# Minibinder substitutions against the molybdopterin synthase sulfur carrier subunit

The target is the molybdopterin synthase sulfur carrier subunit from a Verrucomicrobiota bacterium.

Target sequence: MKSYKHNLANPLTSILSPSEAERRTNTNTMRIRVQFHAQLRDLVGMRELDVDIAEGATVHDLLEKIYAQQPALRPHNKSILIGVGVEFVDRNYKLKPGEEIAIMPPVQGG

Starting binder: EPLSEEEMLDRVEQYAGPDQAYLVRYLFKSAVKELRRGREPIEEIVDALEDELKKHVPDFPEEGIELMKDYLYERYQ

In silico complex, binder last:
């Protein structure tokens, strides 16, 4: 007669734990200062704009927020240069809190 | 007498031609701004300036780049 021990298995597993639920609600924003240069300054009618945006946002995300407020810039999306410090960055650049971002027209005509 | 920032910019912009002068001025002024903040070593800022000029203003002559670099090192080193 063979008595049998229980299986190895499988405590209950919750799809969501309290820790994961708390992590999901822990979203922060950051402030980015945007400076418009050259003829883009005249196009938008301002020199600078502060934008509050989610931490982890990219230049692409920032530009979409700007275009929502300044739709005249959207047609120039492919041609504008994005400066951070001394460098020009692409749209995938991840923004850091407190950064100043320069938006400027291209050198080439077209 | 050492050149002022504006005298340096006037000289450097003559290397650039009118279509490129604004971008050259922007990059140089950005380098000065970063140097005044003092958060990065001068070598990193000057290297970034040179790299961005070569990438975005490829016709800008080496003489102009060297003039900018010499100015920045003399003033901020």

Nothing here is measured: all structures and effects on binding are computed predictions.

## D19V

The D19V candidate is predicted to bind much less strongly than its parent, the starting binder. The binder's Asp19 sits in a loop with no persistent target contact, yet with valine the complex cannot be placed reliably. The contacts do not explain this, although a β-branched residue may suit the loop poorly.

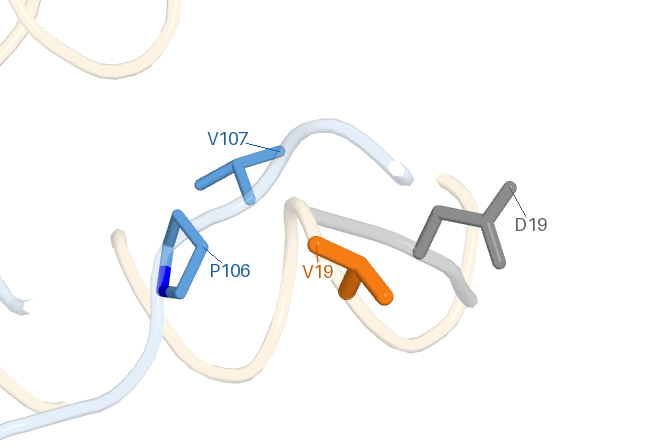
D19V near target Pro106 and Val107, overlaid on the parent's pose, with the old side chain gray, the new one orange and target residues blue. These views use one predicted model apiece and draw its polar contacts as dashes; the discussion ignores those that don't recur across predictions.

## A31Y+E34Y

Modeling A31Y+E34Y indicates severely impaired binding. In the parent's helix 2, Ala31 grazes target Val86, and Glu34 lies against target Gly85 and Val86. The candidate has no dependable binding mode. Two aromatic rings may crowd this target loop, but their effects cannot be separated.

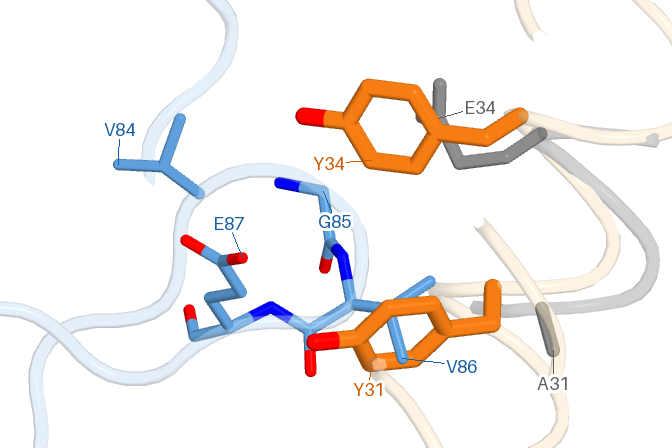
A31Y+E34Y overlaid on the parent's pose, beside target Val84, Gly85, Val86 and Glu87.

## Y26T

Y26T greatly weakens the predicted interaction. Tyr26, in binder helix 2, covers target His37, Phe88, Ala102 and Met104. Threonine is probably too short to span this largely hydrophobic strand surface, and no well-defined complex emerges.

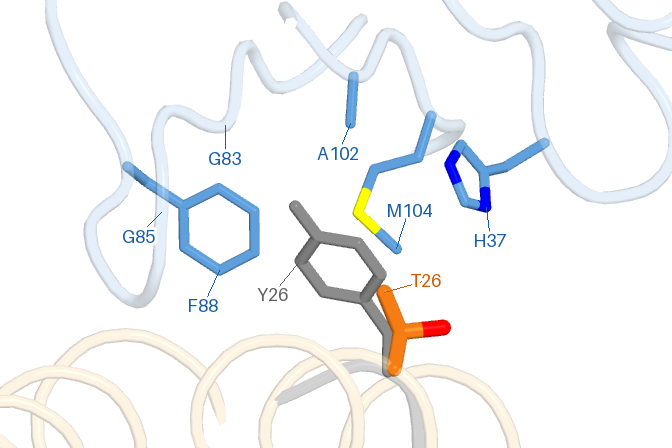
Y26T overlaid on the parent's pose, with target His37, Phe88, Ala102 and Met104.

## E34R

Between E34R and the parent, predicted binding strongly favors the parent. The binder's Glu34 rests against target Gly85 and Val86, whereas arginine leaves the docking uncertain. No salt bridge to the target is at stake, so the contacts offer no clear reason why reversing the charge costs so much.

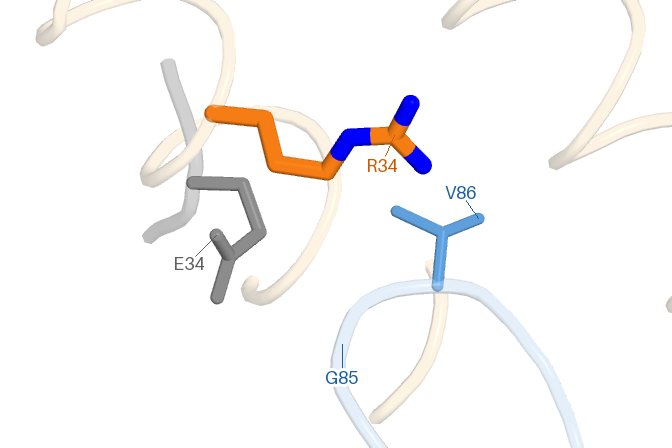
E34R beside target Gly85 and Val86.

## A31T+E52Q

The A31T+E52Q candidate seems, in the model, to bind less strongly than the parent. Binder Thr31 only brushes target Val86, as alanine does. In helix 3, Gln52 retains glutamate's contact with target Glu87 and adds a hydrogen bond to it. Replacing an acid beside another acid looks favorable, so the contacts do not account for the decline, and either substitution could be responsible.

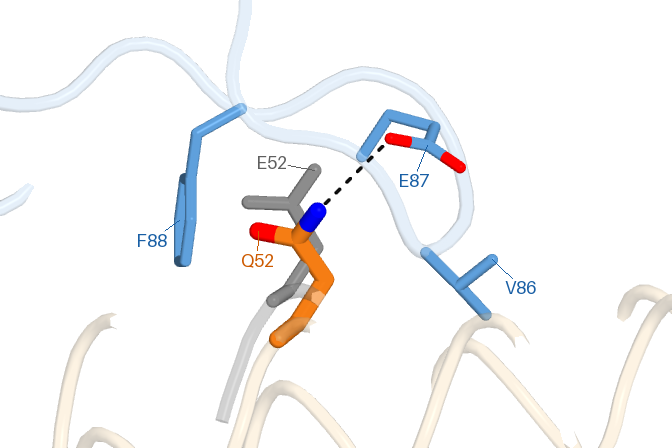
E52Q with target Val86, Glu87 and Phe88.

## A48Y

When A48Y is modeled, it appears to impair binding. Ala48, in binder helix 3, contacts target Val86, and tyrosine extends that contact to Glu87. The binder's Glu52 also now lies close to target Glu87, and repulsion between these acids may outweigh the added packing.

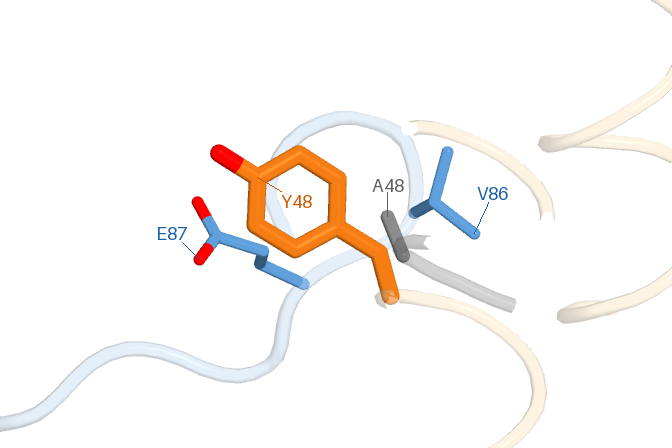
A48Y beside target Val86 and Glu87.

## Y26D+S30W

Y26D+S30W sharply weakens the computed interaction, leaving no credible arrangement of the two chains. Aspartate replaces the binder's broadly engaged Tyr26 ring with a short, charged group facing a mostly nonpolar patch. Tryptophan adds bulk where binder Ser30 meets target Val86. Given the Y26T result, losing the ring may suffice to explain the outcome.

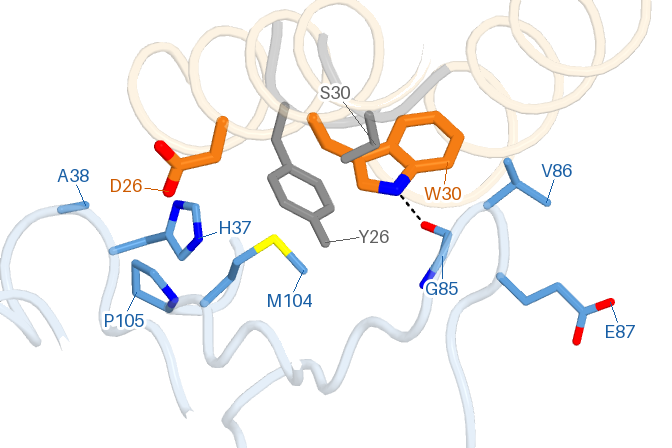
Y26D+S30W with target His37, Gly85, Val86 and Met104.

## A31Q

Comparing A31Q with the parent gives the parent a large advantage in predicted binding. The light contact between binder Ala31 and target Val86 gives way to a complex with no reliable geometry. Together with the tyrosine and threonine candidates, this suggests that position 31 has little room for a larger side chain.

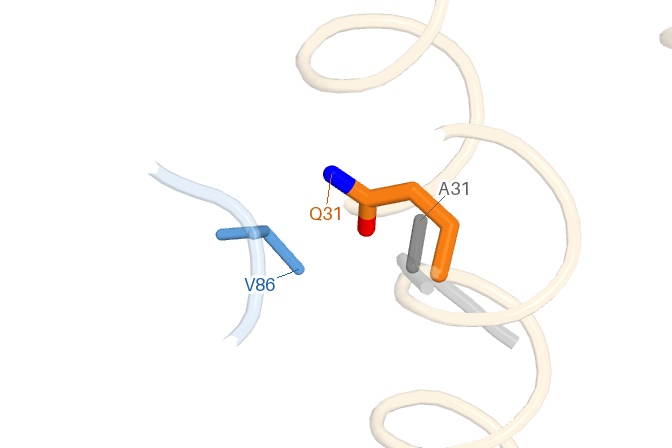
A31Q beside target Val86.

## S30Q

The S30Q candidate is expected to bind more strongly than the parent. Ser30, in binder helix 2, contacts only target Val86. Glutamine keeps that contact, reaches Gly85 and hydrogen-bonds to its backbone. A longer, flexible amide plausibly suits this loop because glycine leaves the main chain accessible. This candidate becomes the parent.

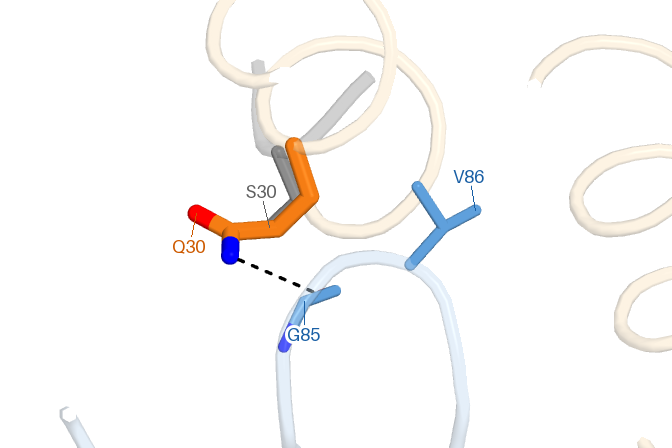
S30Q with target Gly85 and Val86.

## D19K+I45L

With D19K+I45L modeled, binding appears heavily impaired. In the new parent, binder Asp19 contacts target Gln108, and Ile45 in helix 3 skims target Val86. The candidate docks differently, with Lys19 against target Phe88 and Leu45 making no lasting contact. The D19V result makes position 19 a suspect, but neither substitution is isolated.

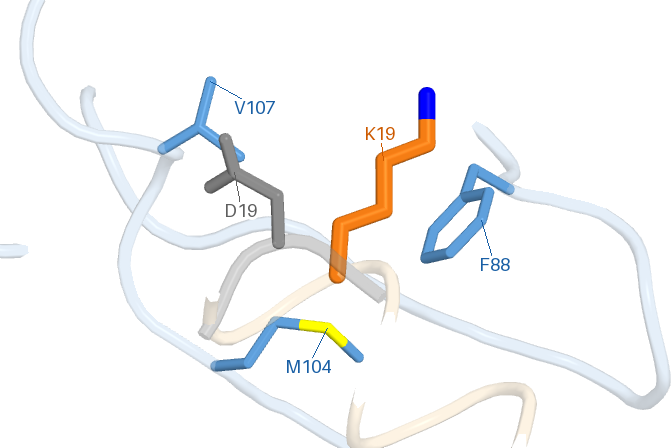
D19K near target Phe88, Met104 and Val107, with the parent overlaid on the new pose.

## A48N

A48N weakens the predicted interaction. Binder Asn48 contacts target Val86 just as alanine does, so the contacts reveal no cause. Its amide may pay a desolvation cost beside the valine without gaining a hydrogen bond to the target.

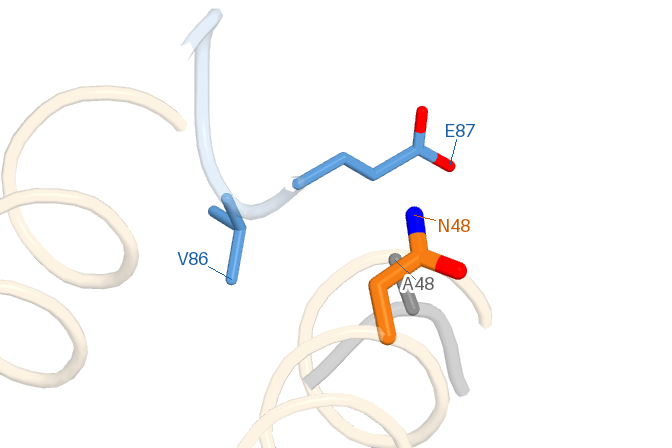
A48N beside target Val86 and Glu87.

## L23H+L49F

L23H+L49F and the parent are roughly tied in predicted binding. Leu23, in binder helix 2, nestles among target Leu81, Phe88, Met104 and Val107. Histidine keeps only the Met104 and Val107 contacts but hydrogen-bonds to the backbone of target Pro105.

In helix 3, Phe49 engages target Val86 more lightly than leucine does. Binder Tyr22 also loses contact with target Met104, and binder Ala48 with Val86. The new hydrogen bond may offset the lost packing. The parent is retained.

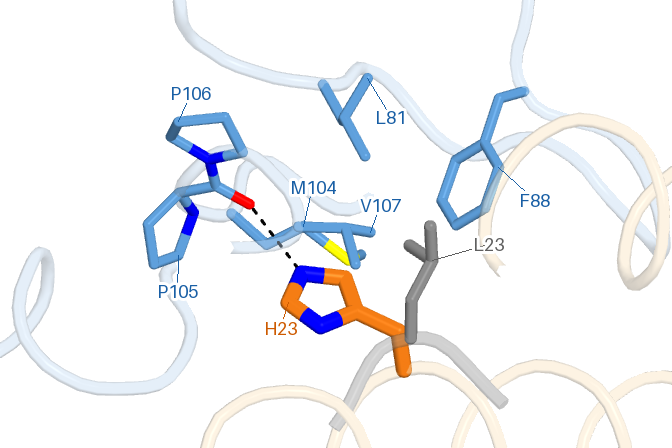
L23H among target Leu81, Phe88, Met104, Pro105 and Val107.

## Y22H+A48R

The Y22H+A48R candidate seems to bind more strongly than the parent in the prediction. Tyr22, in binder helix 2, contacts target His37, Ala38 and Met104 and hydrogen-bonds to His37. Histidine gives up His37, keeps Ala38 and Met104, and settles against target Pro105, hydrogen-bonding to the backbones of Pro105 and Pro106. Proline's backbone can only accept hydrogen bonds, so a compact donor ring may fit well here. Binder Arg48, like alanine, contacts target Val86.

Elsewhere, binder Asp19 gains a backbone-to-backbone hydrogen bond with target Gln108. Binder Tyr26 adds contact with target Gly83 and a hydrogen bond to the Gly85 backbone, while binder Gln30 loses its own bond to Gly85 and Glu34 leaves target Val86. The contacts point toward His22, but neither substitution is tested alone. Both are carried into the new parent.

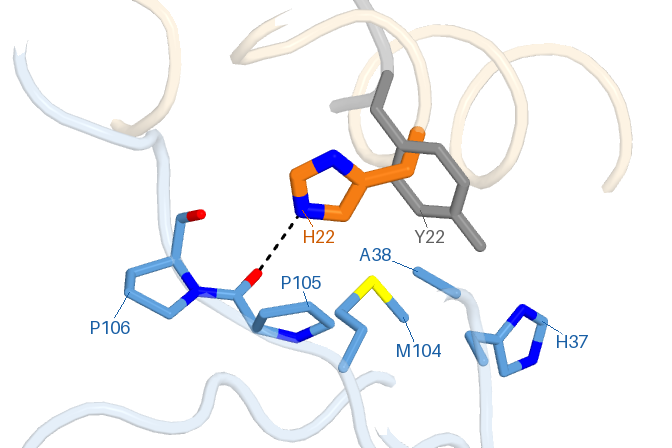
Y22H with target His37, Ala38, Met104, Pro105 and Pro106.

## Y26Q+L49A

The model of Y26Q+L49A points to greatly impaired binding. Of binder Tyr26's contacts with target His37, Gly83, Phe88, Ala102 and Met104, glutamine preserves only Met104, and the hydrogen bond to Gly85 disappears. Binder Ala49 hardly reaches target Val86, which leucine contacts.

Binder Glu34 regains Val86, but the hydrogen bonds from binder Asp19 to target Gln108 and from His22 to target Pro106 are lost. The result fits a need for the ring at position 26, although shortening Leu49 may contribute.

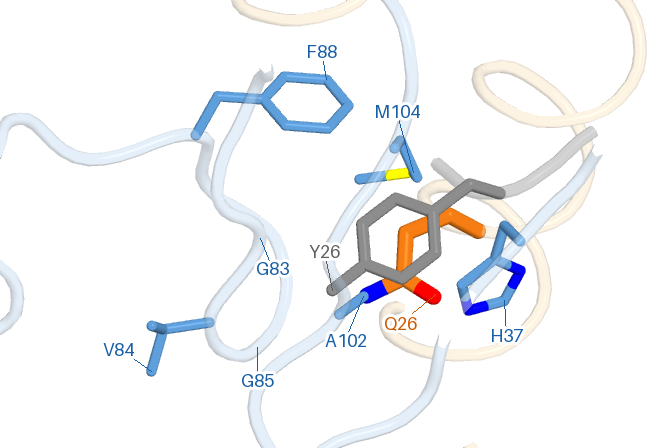
Y26Q with target His37, Gly83, Gly85, Phe88, Ala102 and Met104.

## H56I

H56I substantially weakens the modeled interaction. Isoleucine, like histidine at this position in binder helix 3, touches target Phe88. However, binder Leu23 loses Phe88, Asp19 no longer rests against target Gln108, and His22 loses its hydrogen bond to target Pro106. Exchanging a flat ring for a branched side chain may unsettle the packing around Phe88 and shift neighboring contacts.

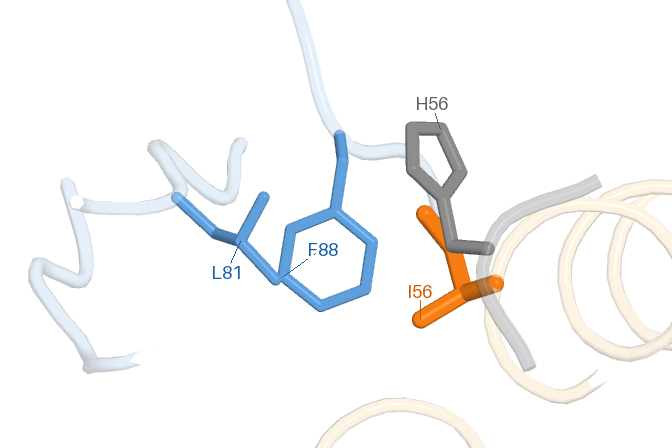
H56I beside target Leu81 and Phe88.

## D19A+E52K

For D19A+E52K against the parent, computed binding favors the parent by a wide margin. Binder Ala19 still touches target Gln108 but lacks Asp19's backbone hydrogen bond. Binder Lys52 contacts target Val86 and Glu87 and forms a salt bridge with Glu87, yet forfeits Glu52's hydrogen bond to the target Phe88 backbone. Binder Leu49 also loses Val86. The salt bridge apparently cannot compensate, though the cost cannot be assigned to either substitution alone.

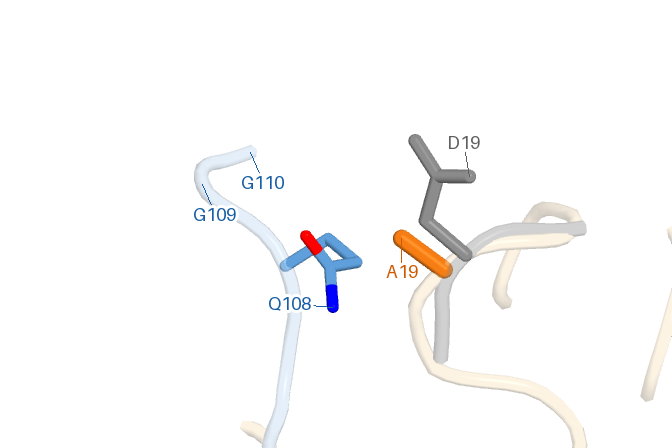
D19A beside target Gln108, Gly109 and Gly110.

## Final design and target preferences

The best design carries Y22H+S30Q+A48R. It has a confidently modeled interface and is predicted to bind far more strongly than the starting binder.

Final binder: EPLSEEEMLDRVEQYAGPDQAHLVRYLFKQAVKELRRGREPIEEIVDRLEDELKKHVPDFPEEGIELMKDYLYERYQ

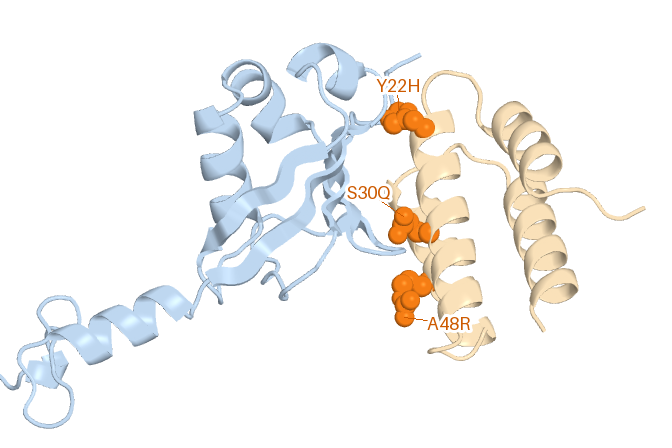
The final complex, with the target pale blue, the binder pale orange and the substituted side chains as orange spheres.

The predictions favor a large aromatic residue at binder position 26, where tyrosine spans the target surface around His37, Phe88, Ala102 and Met104. Binder Leu23, Leu27 and His56 also meet Phe88. Histidine is preferred to isoleucine at 56, while histidine at 23 is tolerated alongside L49F.

Around this core, the predictions favor polar groups that reach the target backbone: binder His22 at Pro105 and Pro106, Asp19 through its own main chain at Gln108, and Glu52 at Phe88. Glutamine is preferred to serine at binder position 30, beside target Gly85 and Val86. Binder Ala31, Arg48 and Leu49 also border Val86, although arginine's own contribution is unresolved. Binder Lys33 supplies a salt bridge to target Glu100, and its replacement is untested.

The predictions disfavor smaller polar residues at binder position 26, larger residues at 31, arginine at 34, tyrosine or asparagine at 48, and replacing Asp19. New polar bonds from binder position 52 to target Glu87 appear only in candidates with weaker predicted binding, so an added contact is not by itself evidence of a better design.